# Designing a minibinder for a dynein light chain

An exposed β-sheet poses two chemical problems. Its edge offers backbone groups that need precisely placed hydrogen-bond partners, while its face offers greasy side chains bordered by charged ones. The site here, on a dynein light chain from Brassica cretica (possibly one domain of the protein), presented both.

Target sequence: MNSTSLNDPHNNRQPRQLPPPPFQRELIIYRKNEVRNAQKKIADQNLKISVRVATEAAESAALDGKTFCIIQLDVGLDAAAVREAVSKVVEKKGMSIMMFSTDEIANKAVVCTGDQATRRH

Starting 88-residue minibinder: MTEEDLKPENRLEVEFELPTGGKEPPFISIKPKKEKKLIEGINELRRRVMKYVPPENRRIQREMFNEVMKILAKKIFGKELEGLKEED

Modelled complex:
Amino acid sequence: MNSTSLNDPHNNRQPRQLPPPPFQRELIIYRKNEVRNAQKKIADQNLKISVRVATEAAESAALDGKTFCIIQLDVGLDAAAVREAVSKVVEKKGMSIMMFSTDEIANKAVVCTGDQATRRH
Amino acid sequence: MTEEDLKPENRLEVEFELPTGGKEPPFISIKPKKEKKLIEGINELRRRVMKYVPPENRRIQREMFNEVMKILAKKIFGKELEGLKEED
Repeated sequence: MNSTSLNDPHNNRQPRQLPPPPFQRELIIYRKNEVRNAQKKIADQNLKISVRVATEAAESAALDGKTFCIIQLDVGLDAAAVREAVSKVVEKKGMSIMMFSTDEIANKAVVCTGDQATRRH
Repeated sequence: MTEEDLKPENRLEVEFELPTGGKEPPFISIKPKKEKKLIEGINELRRRVMKYVPPENRRIQREMFNEVMKILAKKIFGKELEGLKEED
């Protein structure tokens, strides 16, 4: 059955996707670019927040004489931000660390760990 | 396994990643929030992850892993976990 019965006067929900093609396509492309830019901005902020929070927590743990550090990050499921924070702390402090970030609505977590014996190539 | 056990609210999914040198990152779904099955799933996940950890680091990594899983179980299911293995 085609959903294009234009004679139906009871179509209460006017689809927002019907319109003059040229302006709508340019607007859609513009909106997609805005979304992409916002996603990059969020990812960049997550990276900066993760590295800052992780570095401060690792310094505090070192001052307390701890041999390992567990850090909760608040970056949802942004695994790249968690990995970067782990890498930075391992490079600078050389201590054992485990960091995690959660999405409690999805019941999911990202966990990343690092240690002096773990090496990057 | 019941249909209720498969609902997202009754499961904990953990993506465990190694920052470098790991073979393949384990993405292991820990099944239902029933405490005994949750503990069994966590213990199995720990065994799998520790295979990627150099032997000299496993004691500390295991301790961190157990503490993180206690935190996750409390945050997501409101459960205080007891009976996690401290040694493999």

All structures and changes in binding described here came from computation, with none measured experimentally. A script chose the mutations, applying each set to the current lead, initially the starting design.

In the starting model, the binder's first strand paired with the target's N107 to V111 stretch. Its second helix lay across target F68, I70, M98 and F100.

## The paired strand and the helix across the sheet

Design 1, R11→K/E17→A/I76→M, left predicted affinity essentially unchanged, so the starting design remained the lead. Binder E17 had formed a salt bridge with target R83. Alanine gave that up but touched R83 and C112, kept the backbone bond to target V111 and added one to T113. Binder M76 reached beyond target N107 to T102 and K108, while K11, like the arginine, only grazed N107. The salt bridge seemed dispensable, unless the new contacts offset its loss.

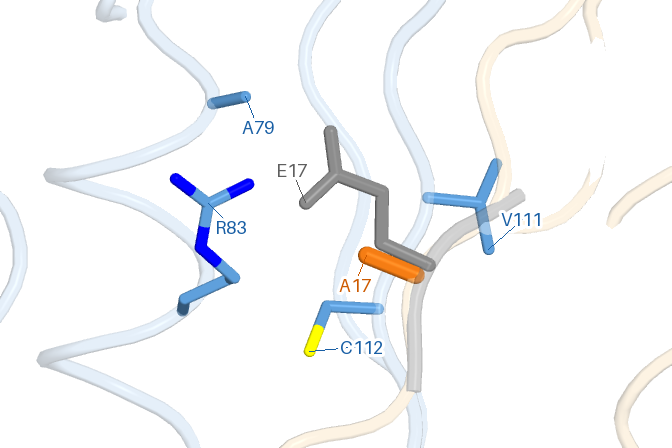
Binder E17→A beside target R83, V111 and C112, with the old side chain gray, the new one orange and target residues blue. Only one of the repeated predictions is pictured each time, with dashes for its possible hydrogen bonds; the text follows the consensus of the predictions, so the two can differ.

Design 2 carried I60→S/M64→V, and predicted affinity decreased sharply. Binder I60 had rested against target F68, and M64 had spread over F68, I70, S96, I97 and M98. The mutant could not be placed reliably on the target, leaving no new contacts to inspect. Serine offers little nonpolar surface and valine is short and a poor helix former, so either could have undermined this patch.

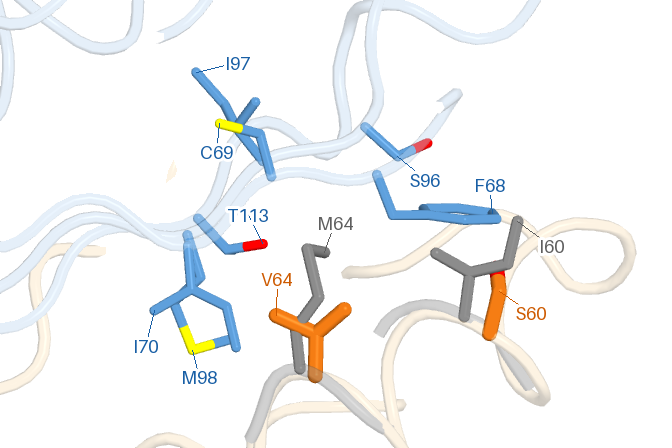
Binder I60→S/M64→V with target F68, I70, S96 and M98.

With E63→L/M64→W/L72→I, design 3 showed a clear decrease in predicted affinity. Of methionine's target partners, tryptophan retained only F68 and S96. Binder L63 lost the glutamate's contact with F68, whereas I72 kept target F100 and A109 and added T102. Binder F16, N57 and I60 also lost contacts. A rigid ring may fit this surface less well than flexible methionine, though the other mutations could have contributed. Neither this design nor the previous one was kept.

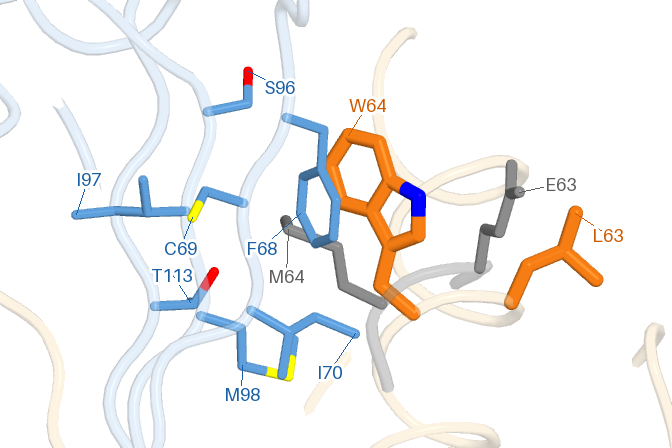
Binder E63→L/M64→W with target F68, I70, S96 and M98.

Design 4 introduced R11→V/I60→N/E67→K with no real change in predicted affinity, and the lead stood. Binder N60 still met target F68 and also reached S96, while K67 lay against target I70 as glutamate had, presumably through its methylene groups. Binder V11 made no lasting contact, and P8 lost its backbone bond to target N107. That position 60 accepted a polar residue made M64→V the likelier culprit in design 2.

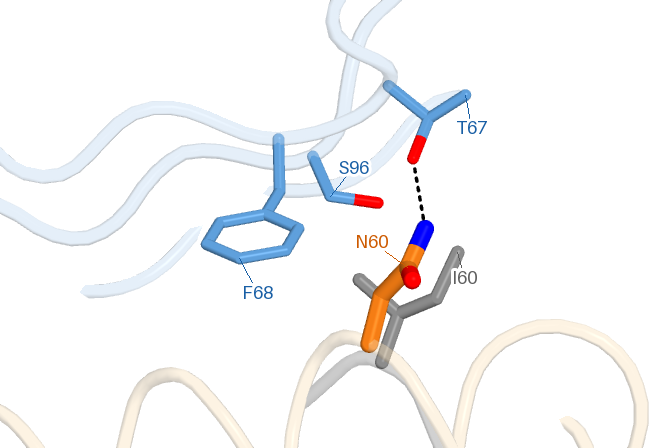
Binder I60→N beside target F68 and S96.

## The helix's near end and the strand's backbone

For design 5, N57→F/K79→I, predicted affinity increased, making it the current lead. Near the start of the binder's second helix, N57 had touched target D115; phenylalanine kept that contact and extended to A117. The ring plausibly covered more nonpolar surface there. Binder position 79, in a loop, had no persistent target contact before or after, although an indirect effect remained possible. Elsewhere, binder V68 gained target V111, while V14 and E63 lost contacts.

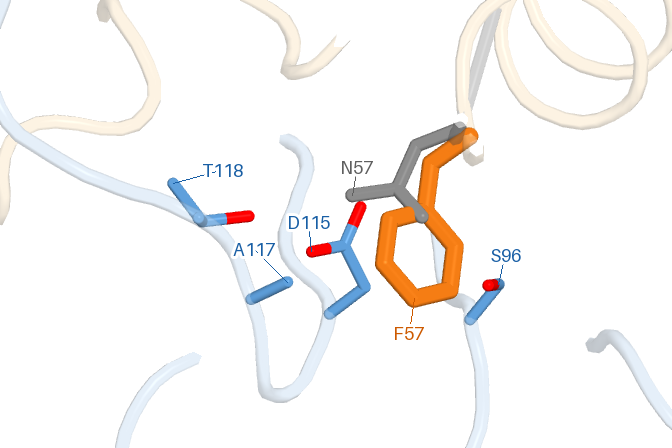
Binder N57→F beside target D115 and A117.

Design 6 added E15→P/E24→R to this lead, and predicted affinity decreased steeply. Binder E15 had made backbone hydrogen bonds with target A109 and V111. Proline, which has no amide hydrogen to donate, lost these and merely leaned on V110. The bonds from binder P8, R11 and E13 to target N107 also disappeared. In addition, binder R24 put a positive charge near target R83, where glutamate had made no steady contact, so repulsion may have compounded the damage.

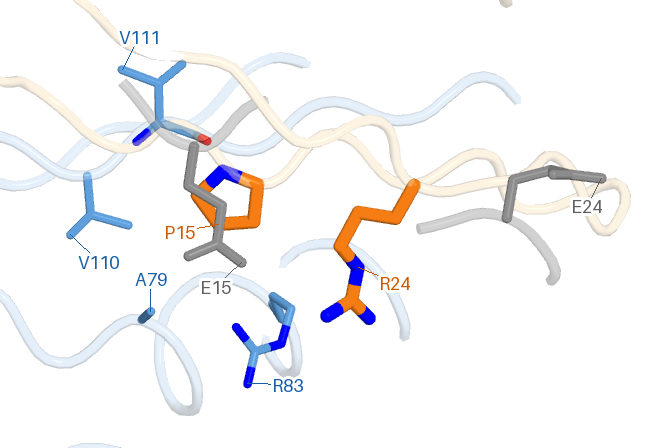
Binder E15→P/E24→R near target R83, V110 and V111, with the old binder overlaid on the new pose.

In design 7, E15→P/I60→P brought a large decrease in predicted affinity. Binder P15 held a backbone bond to target V111, presumably through its carbonyl, but lost A109, and the same bonds to N107 broke. Binder P60 no longer rested on target F68. A new salt bridge between binder E13 and target K108 was evidently too little to compensate.

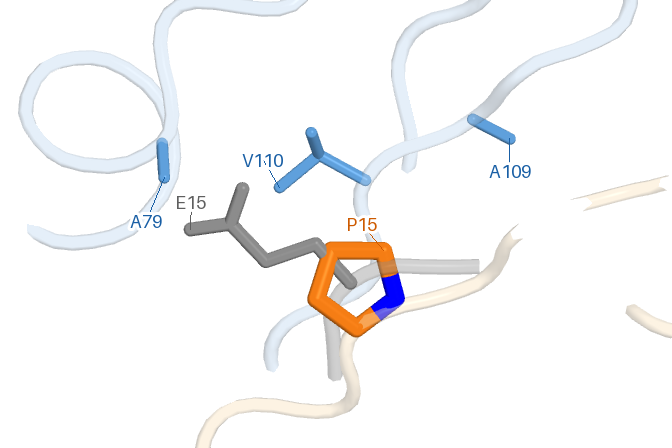
Binder E15→P beside target A109 and V110.

Design 8 paired E15→P/E63→K, and predicted affinity decreased heavily. Binder P15 touched target V110 without the former backbone pairing, and the N107 bonds were again missing. Binder K63 only brushed target F68, at a position already lacking steady contact in the lead, which pointed toward the strand as the trouble.

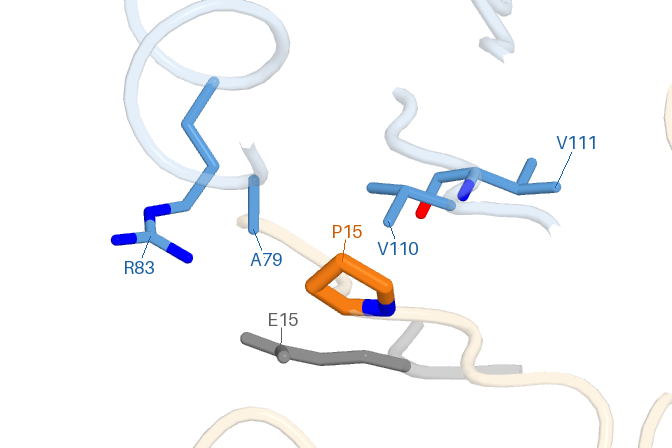
Binder E15→P near target V110 and V111, with the old binder overlaid on the new pose.

E15→P/P26→K/Y52→K, design 9, decreased predicted affinity by a wide margin. Binder positions 26 and 52 had no sustained target contact with either old or new residues. Binder P15 was left skimming target V111 and C112, without its own backbone bonds or its neighbours' bonds to N107. The strand appeared to have slipped along its partner.

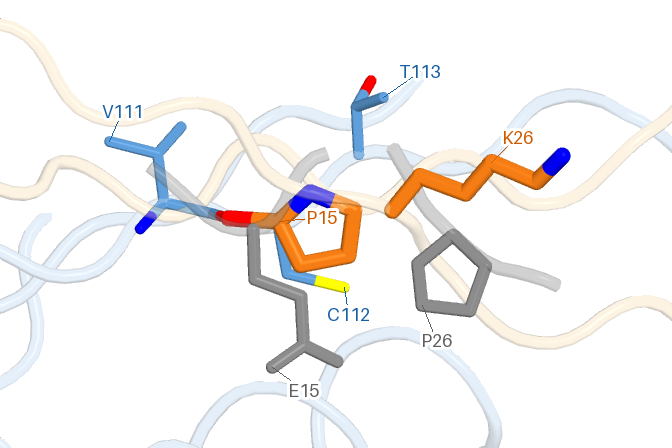
Binder E15→P/P26→K with target V111, C112 and T113, with the old binder overlaid on the new pose.

Design 10 combined E15→P/P25→F/I60→P, for a major decrease in predicted affinity. Binder P60 stayed against target F68 this time, and F25, like the proline before it, found no stable partner. Binder P15 bonded to target V111 but not A109, and P8 and R11 let go of N107. Proline 15 was never tested alone, but its recurrence among different companions strongly suggested that broken strand pairing was the cost. Design 5 remained the lead throughout.

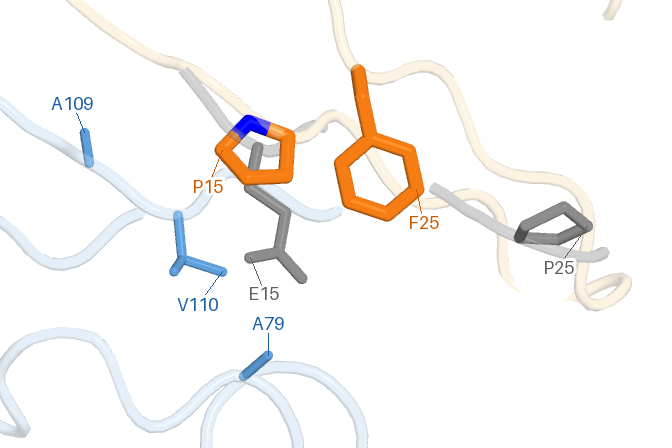
Binder E15→P/P25→F with target A79, A109 and V110.

## The loops flanking the strand and the rim of the site

Design 11 tested E9→F/G22→S/F57→W. Predicted affinity decreased greatly, and it was dropped. Binder W57 touched target D115 and A117 just as phenylalanine had. The loop mutations at binder positions 9 and 22 removed only faint contacts with target N107 and R83, respectively, but P8 and R11 lost their backbone bonds to N107, and V68 lost target V111. Altered loop geometry might have been responsible, although the contacts did not single out a mutation.

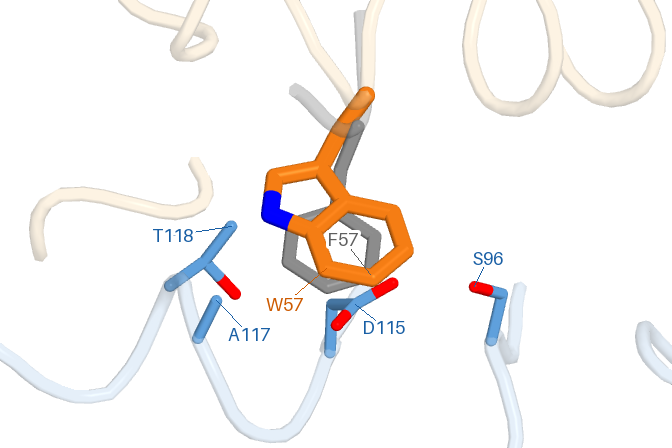
Binder F57→W beside target D115 and A117.

With E15→P/P19→I in design 12, predicted affinity decreased drastically, leaving the lead in place. The binder shifted on the target. Its P15 lost the backbone pairing and hovered near target N107 to A109, and the neighbouring bonds to N107 vanished. Binder P19 had touched target T113 and T118 in the lead; isoleucine instead met R83, V110 and C112 and made backbone bonds with V111 and T113. With the strand displaced, this said little about isoleucine's own worth.

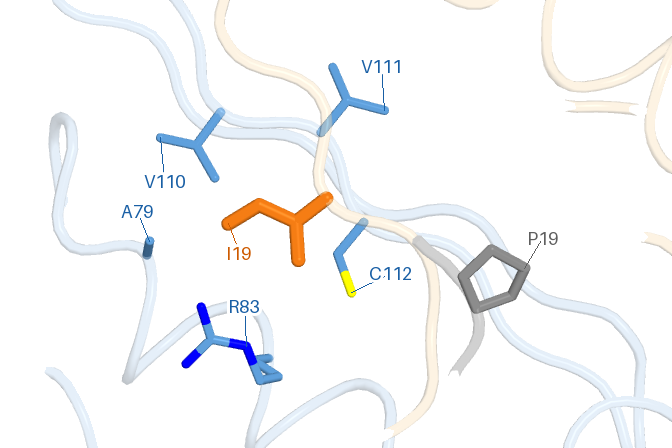
Binder P19→I near target R83, V110 and C112, with the old binder overlaid on the new pose.

Design 13, P19→I/S29→A/K31→L, increased predicted affinity and became the current lead. Binder I19 settled against R83, V86 and S87 of the target's helix and C112 of its strand, and formed a backbone bond with T113. Binder E17 also bonded to T113, L18 lay against it, and L12 reached target K108, although a few interactions at binder P54, Q61 and F65 were lost. Replacing proline plausibly extended the strand pairing by supplying an amide hydrogen, while the side chain filled the space between helix and sheet. Binder positions 29 and 31, on the second strand, had no steady target contact before or after, but might have helped through the fold.

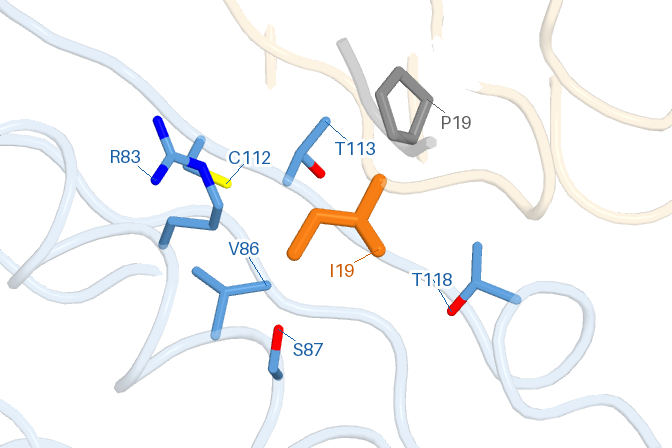
Binder P19→I among target R83, V86, S87, C112 and T113.

Predicted affinity held about level in design 14, V14→A/I19→V, which was not adopted. Binder V19 gave up target R83 and C112 but preserved V86, S87 and the backbone bond to T113. Binder E17 also lost C112. Binder position 14 had only glancing contacts as either valine or alanine. Isoleucine's extra reach therefore seemed to matter little.

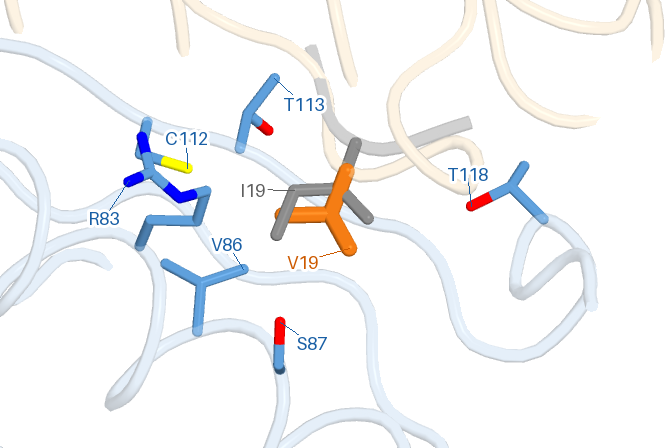
Binder I19→V beside target V86, S87 and T113.

Design 15 made the mutations F57→N/K75→Q/I76→F, with little net change in predicted affinity and no change of lead. Binder N57 retained target D115 but lost Q116 and A117. At the helix's other end, binder Q75 exchanged lysine's salt bridge with target E104 for hydrogen bonds to T102 and E104, while F76 added T102 and D103 to isoleucine's contacts with E104 and N107. Gains there may have balanced a loss at position 57, or F57 may have mattered less than design 5 suggested.

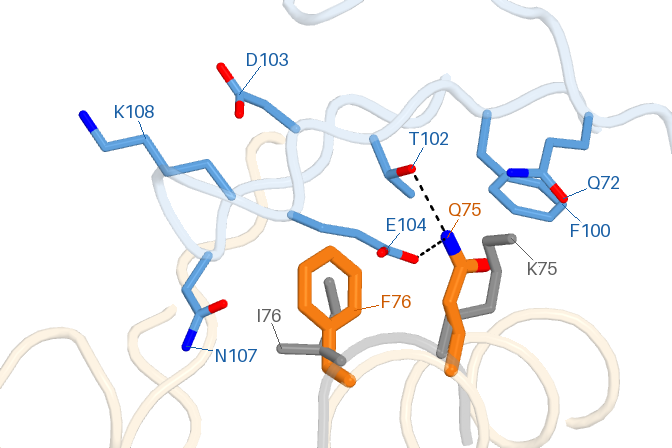
Binder K75→Q/I76→F with target T102, D103, E104 and N107.

I19→F/I60→P gave design 16 much the same predicted affinity as the lead, which was retained. Binder F19 kept target R83, V86, S87 and the T113 backbone bond, losing C112 but adding a backbone bond to T118. Binder P60 still touched target F68. Proline is often tolerated early in a helix, which may explain its acceptance here, and the result further implicated position 15 in designs 7 and 10.

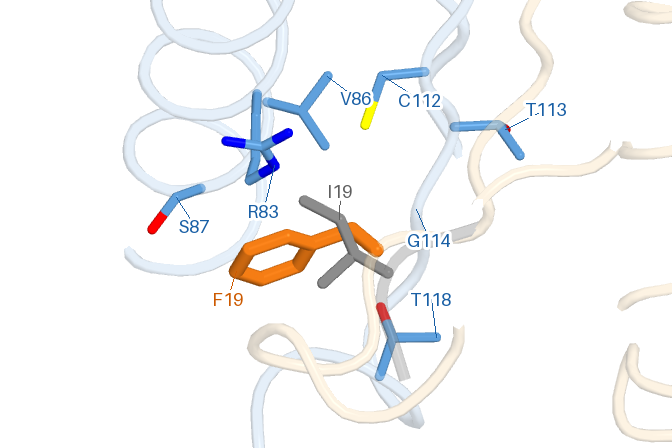
Binder I19→F beside target R83, V86, S87 and T113.

Design 17, T20→K/I60→L, barely moved predicted affinity and was set aside. Binder L60 took over isoleucine's contact with target F68, as might be expected from so similar a side chain, although binder E63 lost its own. Neither threonine nor lysine at binder loop position 20 engaged the target consistently.

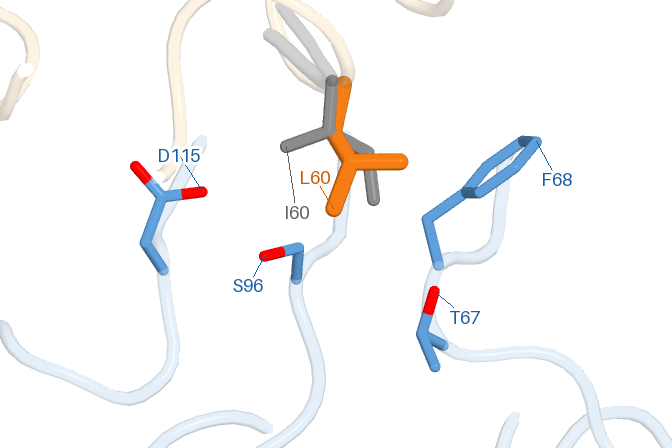
Binder I60→L beside target F68.

In design 18, E13→D/K75→G, predicted affinity stayed comparable, and the lead did not change. Binder D13 preserved the backbone bonds to target N107 and A109 and the contact with K108, consistent with a position that works mainly through its backbone. Binder G75 gave up the salt bridge with target E104 and scarcely reached it. That pair may have been worth little because water competes well for exposed charges.

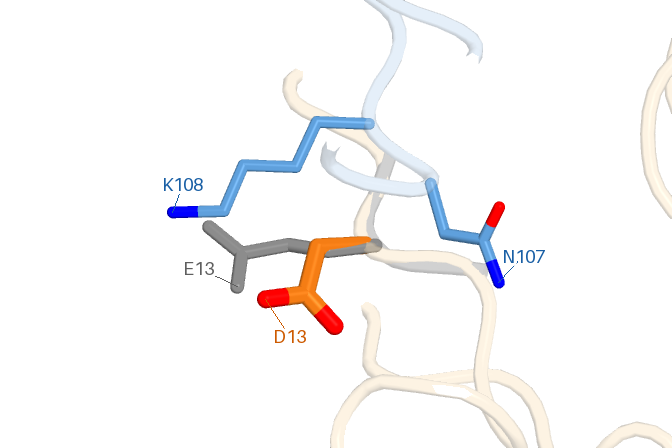
Binder E13→D beside target N107 and K108.

## The whole interface

Design 13 was the best overall, carrying N57→F/K79→I from design 5 together with P19→I/S29→A/K31→L. Its predicted affinity was far above that of the starting design, and its interface was modelled with confidence.

Final sequence: MTEEDLKPENRLEVEFELITGGKEPPFIAILPKKEKKLIEGINELRRRVMKYVPPEFRRIQREMFNEVMKILAKKIFGIELEGLKEED

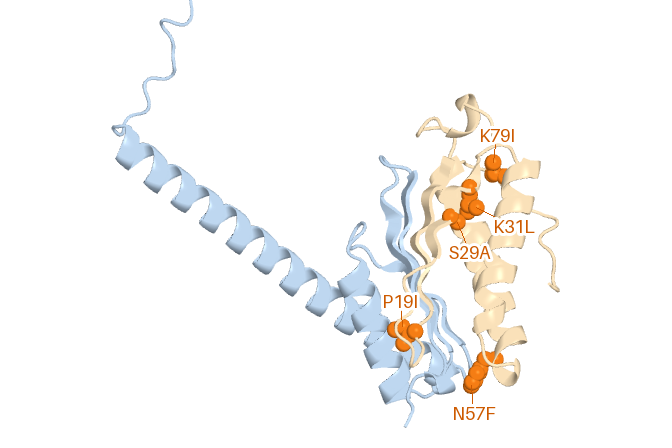
The final complex, with the target pale blue, the binder pale orange and side chains that differ from the start as orange spheres.

Above all, the predictions favored an unbroken binder strand, with positions 13, 15, 17 and 19 pairing along target N107, A109, V111 and T113. Position 15 appeared to need a backbone amide hydrogen, so proline was the residue to avoid there. At position 19 they favored a non-proline hydrophobic residue facing target V86 and S87, with isoleucine, valine and phenylalanine performing similarly.

On the helix, the predictions favored flexible methionine at binder position 64, spanning target F68, I70 and M98; designs with valine or tryptophan there fared worse. Binder F16, V68, I71 and L72 supplied further nonpolar cover around target M98 and F100, though their individual importance went untested. Phenylalanine at binder position 57, near target D115 and A117, was a reasonable but unproven preference. Binder position 60 was permissive, and the salt bridges to target R83 and E104 looked optional. The predictions counselled caution over positive charge near target R83 and over changes that detach binder P8 and R11 together from target N107.